The binder covered a stretch of β-sheet on the target, a periplasmic or secreted lipoprotein, together with adjoining loops and helical residues. This surface offered valines and a glycine for nonpolar packing, bordered by charged and polar side chains.

The target sequence was: MPKLPRIPSKEAIRALERLGFEQVRQTGSHVVMKKSIEGEEIGCVVPLHRELKVGTLSGILKQAQITVEEFIDNL

The starting binder, a nanobody, was: DVQLVESGGGLVQAGGSLRLSCAASGFTFYKYIMYWGRQAPGKGREWVSFIEDENGFQAYASSVKGRFTISRDNAKNTLYLQMNNLKPEDTALYYCAKLDDDDDFDDSGSWGQGTQVTVSS

The predicted pose of the binder on its target:
């Protein structure tokens, strides 16, 4: 069972971009990201921190519908 | 003082519809991403949907996509959730929240007391 690392938001955003997400806009201290798949749009909100809490990152991946394994493979 | 007051819950048969409202006060509503969460009996809180602004991006948990629609009216400081084709699995306390700079969805301190939705089979 892979464990989520404690990483900066910048690295999480980069991994999500490799998984096909685009930054839509920055709202305050959050970045909204979107991925389109065959007429379906999936989105997540990434808070901008030097280090993301594991729980926060887990919630982002749930919004993004990305498994922990997929995310780690793209770090 | 920040206040979020949910209403519109109730008992409904499976297949039915409900529209939840969240009246917001004590902050500049249009500046914040707003979201709905829910908590089923004996379970942790689950993210349901967020909305960026009136004409902005909207996102949904996979379990509710296609059945629920989030919206907001910034002139009325009100957040809405239209719930169609309700299922017994949707039974939960529904709460709205604003997303603060230091919050994440599982640690947010800025949410209402909730409104109960109960879906019978």

Residues were numbered sequentially along each chain, not by an antibody scheme. All structures were computed, and every binding outcome was a prediction drawn from the modelled interface, not a measurement.

At the outset, binder F50 and F57 in CDR2 lay against the target strand around G43, while binder E52 and D53 formed salt bridges with target R25. CDR3 reached target S29, H30, K53, T56 and Q63. Each step made one or more replacements in the best binder so far, termed the reference, and was compared with it.

In step 1, the predicted effect of F50Y, E52V and F105G on binding was strongly detrimental. Binder F50 had rested on target G43, C44 and V45, E52 had paired with target R25, and F105 had touched target Q63. The variant could not be placed reliably on the target. A buried hydroxyl, a missing charge or a lost ring could each have been responsible. The starting design remained the reference.

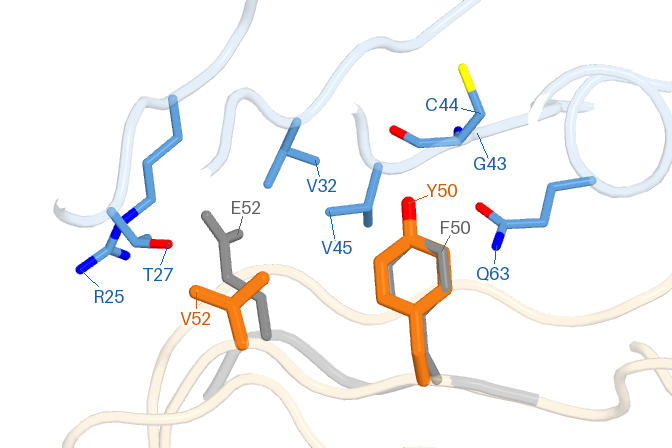
F50Y and E52V are shown near target R25, G43, C44 and V45, with old side chains in gray, new ones in orange and target residues in blue. The close-ups each come from a single predicted structure, whose polar contacts are dashed; the text counts only contacts that most of the models share.

In step 2, the combination of N55T, L99Y and D103L was a predicted gain for binding. In CDR2, T55 packed against target R25, where asparagine had made no lasting contact. In CDR3, the larger Y99 kept target H30 and also reached V45, while position 103 exchanged a glancing contact with target H30 for one with T56. The pose shifted, bringing binder I33, F57 and D101 against target H30, V32 and P47, respectively, and parting binder F57 from target I42 and binder D104 from target T56. Broader packing may have helped, though no single replacement could be credited. This variant became the reference.

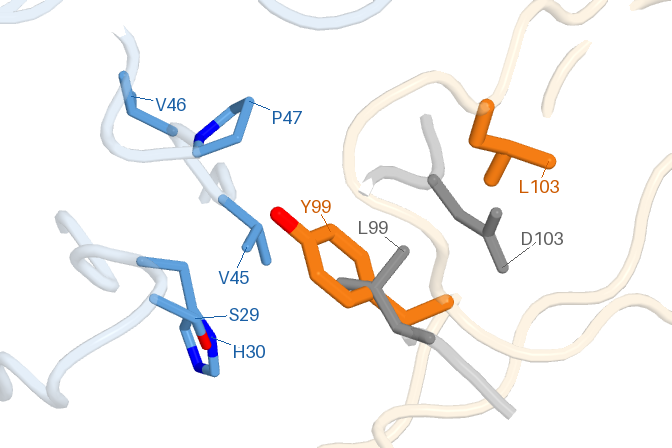
L99Y and D103L are shown with target S29, H30, V45 and P47.

Once F50R, T55W and L103N were introduced in step 3, the nanobody became a much weaker binder in the model. No dependable pose emerged. Arginine put a charge where F50 had covered a largely nonpolar strand, and tryptophan added bulk where T55 had met target R25. Either seemed a likelier cause than the loss of L103, which had only grazed the target. The replacements were discarded.

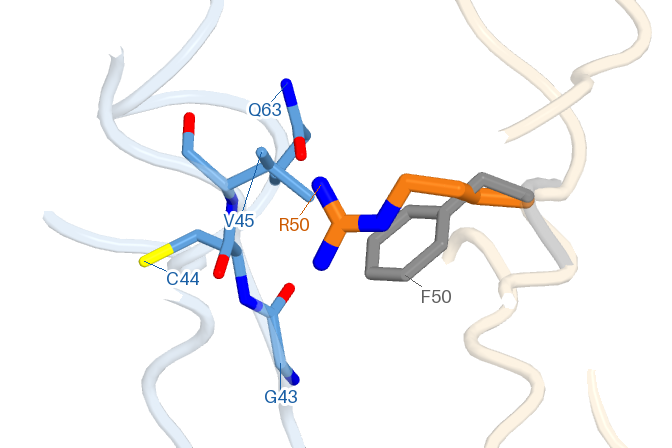
F50R is shown by superposition beside target G43, C44, V45 and Q63.

As far as predicted binding went, F57K in step 4 was detrimental. The phenylalanine had packed against target V32, K34 and G43, whereas lysine lost these contacts and brought its positive charge close to K34. Lost packing and repulsion probably both contributed, and F57 was retained.

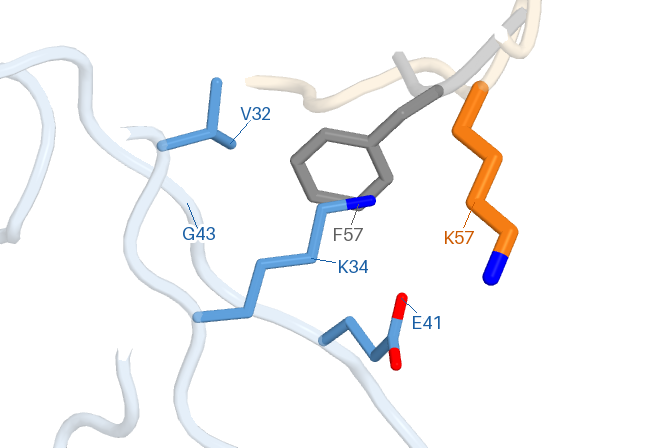
F57K is shown with target V32, K34, E41 and G43.

In step 5, the binder was changed by Y30S, D53P and L103E, and what followed was an enhancement of predicted binding. Positions 30 in CDR1 and 53 in CDR2 had no stable target contact in either the reference or the variant, and position 103 gave up its marginal touch on target T56. Elsewhere, binder E54 gained a salt bridge to target R25, and binder F50 and T55 gained packing on target V32 and V24, while binder D102 lost a salt bridge to target K53. Proline may have stiffened CDR2 in a useful shape, but its effect was not isolated. All three replacements were carried forward.

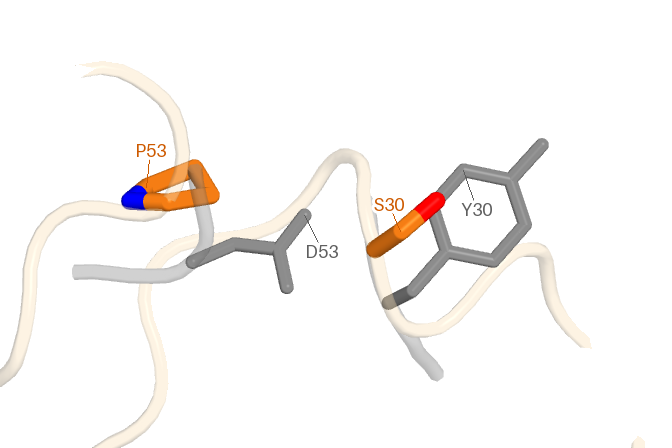
D53P and Y30S are shown, with no target residue close enough to be drawn.

In step 6, the computed effect of F57Q on binding was severely detrimental. The ring had spanned target V32, K34, E41 and G43, and without it the model found no convincing pose. Because uncharged glutamine also fared badly, loss of the flat hydrophobic surface explained the results at this position better than repulsion alone. The reference stood.

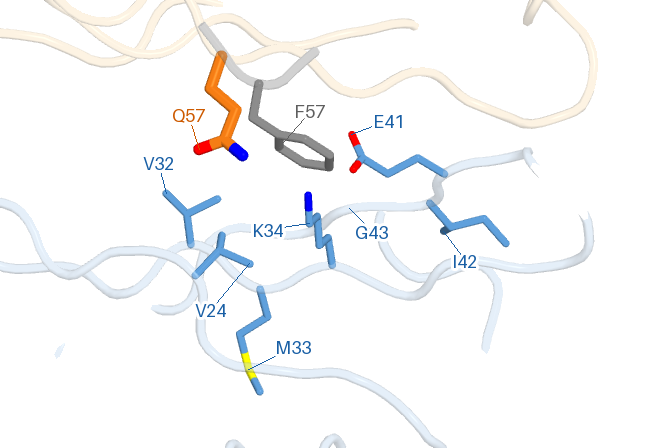
F57Q is shown among target V32, K34, E41, I42 and G43.

In step 7, the set E52Y, E54Q and Y99H was a large predicted loss for binding. It removed both glutamates that had paired with target R25 and put a smaller, more polar ring where Y99 had met target H30 and V45. The new contacts could not be defined. Leaving the arginine without these acidic partners was one plausible cause, and the set was dropped.

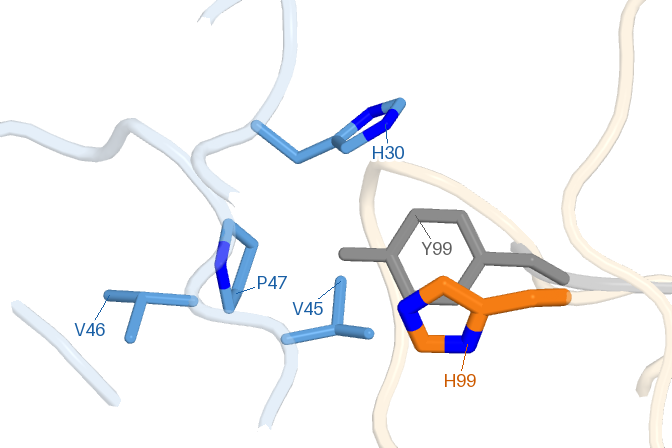
Y99H is shown by superposition with target H30, V45, V46 and P47.

Once F50S, D101Y and D106Y were introduced in step 8, the nanobody was expected to bind far more weakly. Its placement was uncertain, but serine could hardly have filled the space that F50 occupied over target V32, G43, C44 and V45. In CDR3, D101 had touched target S29 and made a backbone hydrogen bond to H49, so a bulky ring there may have added to the damage. Binder D106 had lacked a regular partner. None of these replacements was kept.

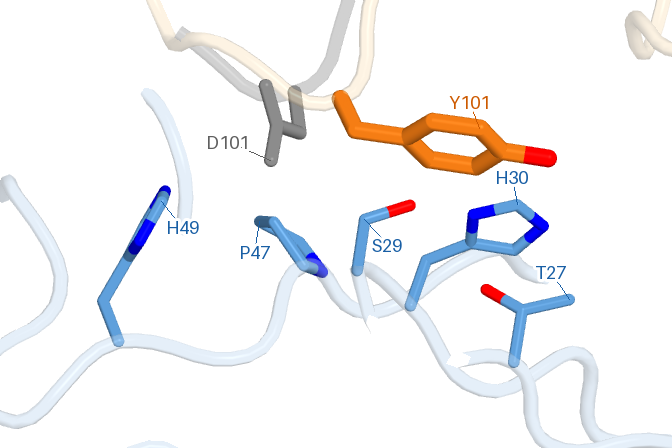
D101Y is shown by superposition near target S29, H30, P47 and H49.

As far as modelled binding went, E52D, Y99L and D100N in step 9 were neutral. The shorter D52 still paired with target R25 but left V32, L99 held target H30 but left V45, and N100 merely brushed H30. Binder D101 and E103 gained hydrogen bonds to target S29 and H30, perhaps offsetting losses that included the salt bridge from binder E54. The reference was unchanged.

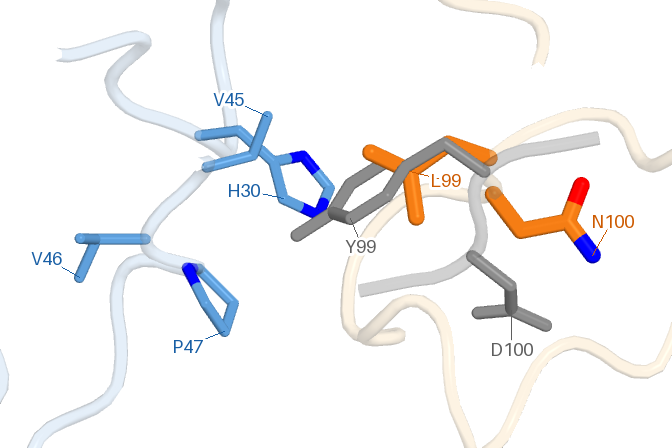
Y99L and D100N are shown with target H30, V45, V46 and P47.

In step 10, the binder was changed by E52D alone, with no net effect on predicted binding. Aspartate lost the contact with target V32 but packed against R25 and preserved the salt bridge, suggesting that charge mattered more here than length. The reference kept E52.

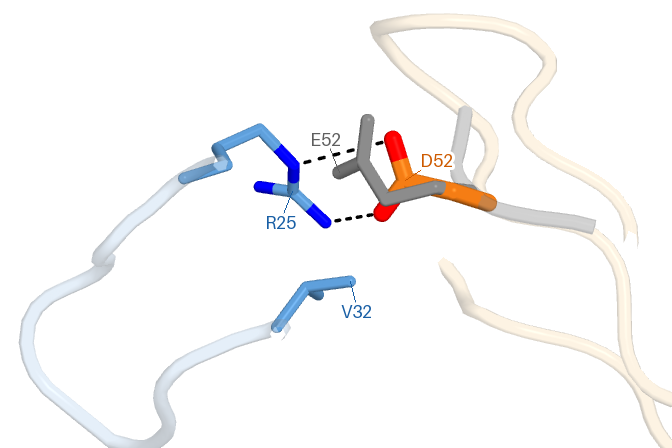
E52D is shown beside target R25 and V32.

In step 11, the effect of K31D, E52D and D100N on computed binding was neutral. Binder D52 again paired with target R25, and positions 31 in CDR1 and 100 in CDR3 made no persistent contact before or after, which probably explained why even a charge reversal was tolerated. Binder T55 lost its contact with target V24. The variant was not adopted.

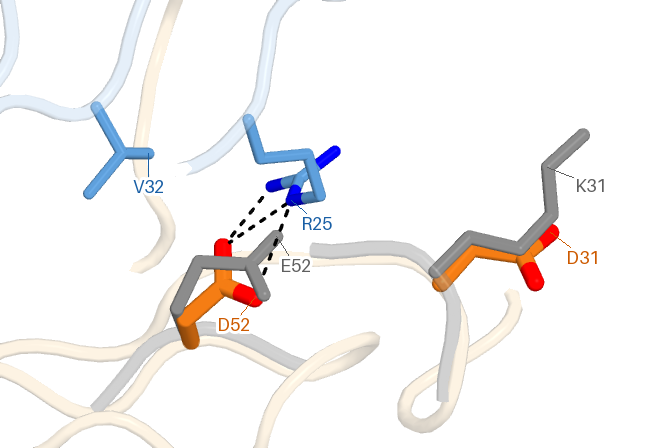
E52D and K31D are shown with target R25 and V32.

In step 12, Y99L by itself was predicted to be binding-neutral. Leucine retained target H30 and lost V45. Binder I33, E52 and P53 picked up contacts with target T27, while binder I33 and D101 released target H30 and H49, respectively. The tyrosine thus appeared dispensable in this background, a caution against crediting it with the gain in step 2. It nonetheless stayed in the reference.

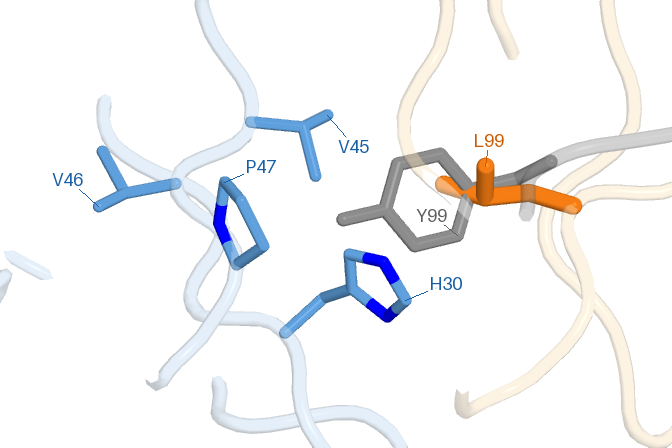
Y99L is shown against target H30, V45, V46 and P47.

Once Y35R, F57V and D101E were introduced in step 13, the nanobody became a far weaker binder by prediction. No reliable pose was obtained. Binder Y35 in CDR1 had lightly touched target V45 and Q63, and binder D101 had contacted target S29 and H49. Valine at 57 was hydrophobic but probably too small to replace the ring, consistent with the earlier results there, although the other replacements could also have contributed. The reference was retained.

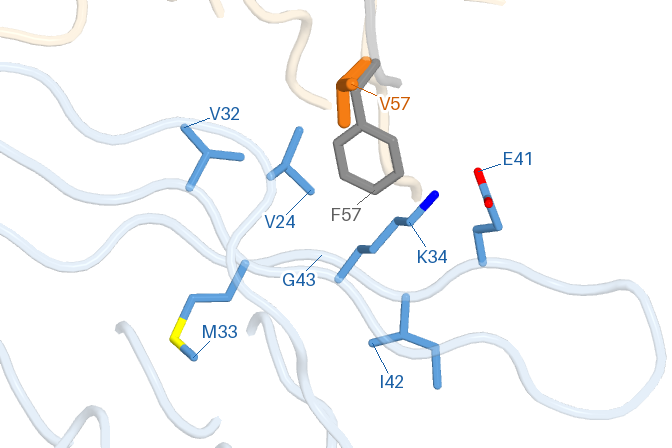
F57V is shown by superposition with target V32, K34, E41 and G43.

As far as binding the target went, E52D, Q58T and Y99L in step 14 were neutral in the model. As before, D52 held target R25 and L99 held target H30, while position 58 in CDR2 had no consistent partner with either side chain. Binder T55 and F105 gained packing on target R25 and Q63, whereas binder I33, E54 and D101 lost interactions. These replacements were not carried forward.

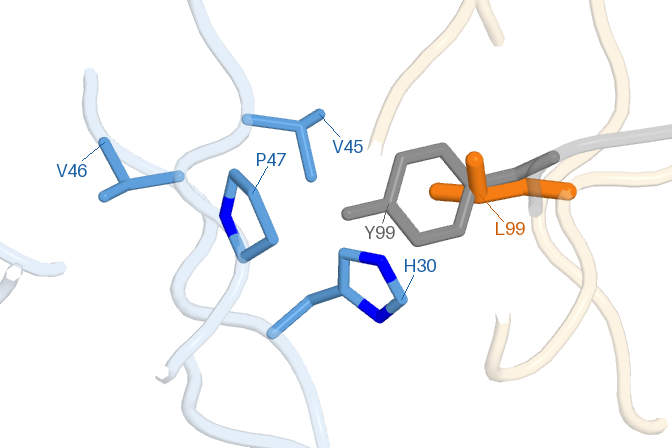
Y99L is shown near target H30, V45, V46 and P47.

In step 15, the binder was changed by G109L, and an enhancement of predicted binding followed. Neither glycine nor leucine at this CDR3 position made sustained contact with the target. Binder Y35 gained packing on target Q63, while binder D101 and D104 lost hydrogen bonds to target H49 and T56. The contacts did not clearly explain the gain, though replacing a flexible glycine may have restrained the loop. This variant became the reference.

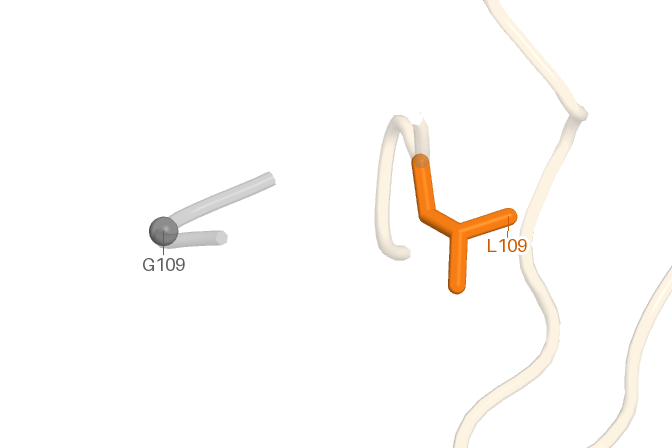
G109L is shown by superposition, with no target residue near enough to be drawn.

In step 16, the expected effect of I33L, Y35Q and F50M on binding was strongly detrimental. In CDR1, I33 had packed against target H30 and V45, and Y35 had both packed against and hydrogen-bonded to target Q63. Binder F50 had covered the neighbouring sheet. The variant had no well-defined pose, possibly because altered branching and the exchange of rigid rings for flexible chains spoiled the fit. It was set aside.

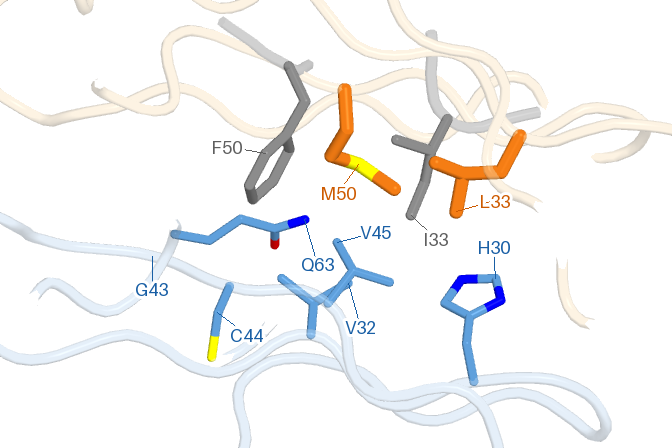
F50M and I33L are shown with target H30, V32, G43, C44, V45 and Q63.

The best design was therefore that of step 15, carrying Y30S, D53P, N55T, L99Y, D103E and G109L relative to the start. It was predicted to bind far better than the starting nanobody, and its interface was modelled with moderate confidence.

Its sequence was: DVQLVESGGGLVQAGGSLRLSCAASGFTFSKYIMYWGRQAPGKGREWVSFIEPETGFQAYASSVKGRFTISRDNAKNTLYLQMNNLKPEDTALYYCAKYDDDEDFDDSLSWGQGTQVTVSS

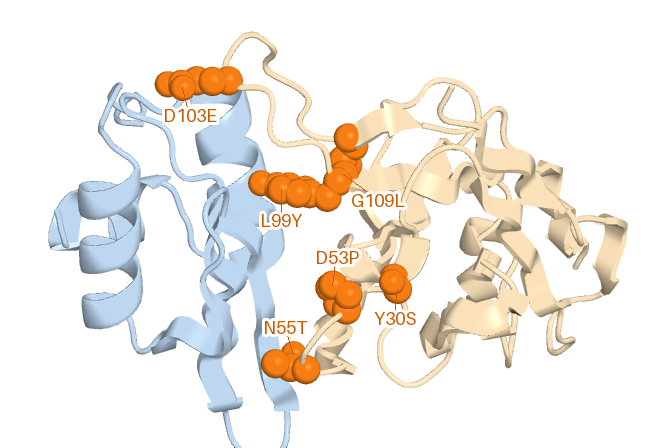
The final complex is shown with the target in pale blue, the binder in pale orange and the side chains that differ from the start as orange spheres.

Overall, the predictions favored phenylalanines at binder positions 50 and 57, covering the target sheet around V32, G43 and V45. The evidence was direct for F57 and weaker for F50, which was replaced only in combinations, all strongly unfavorable. Binder I33, Y35 and W47 extended this packing to target H30 and Q63, and binder K65 met target E40 and E41. Opposite target R25, either acid served at position 52, although the final model showed E52 and E54 packing against the arginine without salt bridges. Either tyrosine or leucine served at position 99 against target H30.

Predicted gains came with this core intact and included replacements at loop positions with little direct contact, such as L109 and, in combination, P53. The predictions argued against small, polar or charged substitutes for the central rings and, less directly, against removing the acidic side chains facing target R25.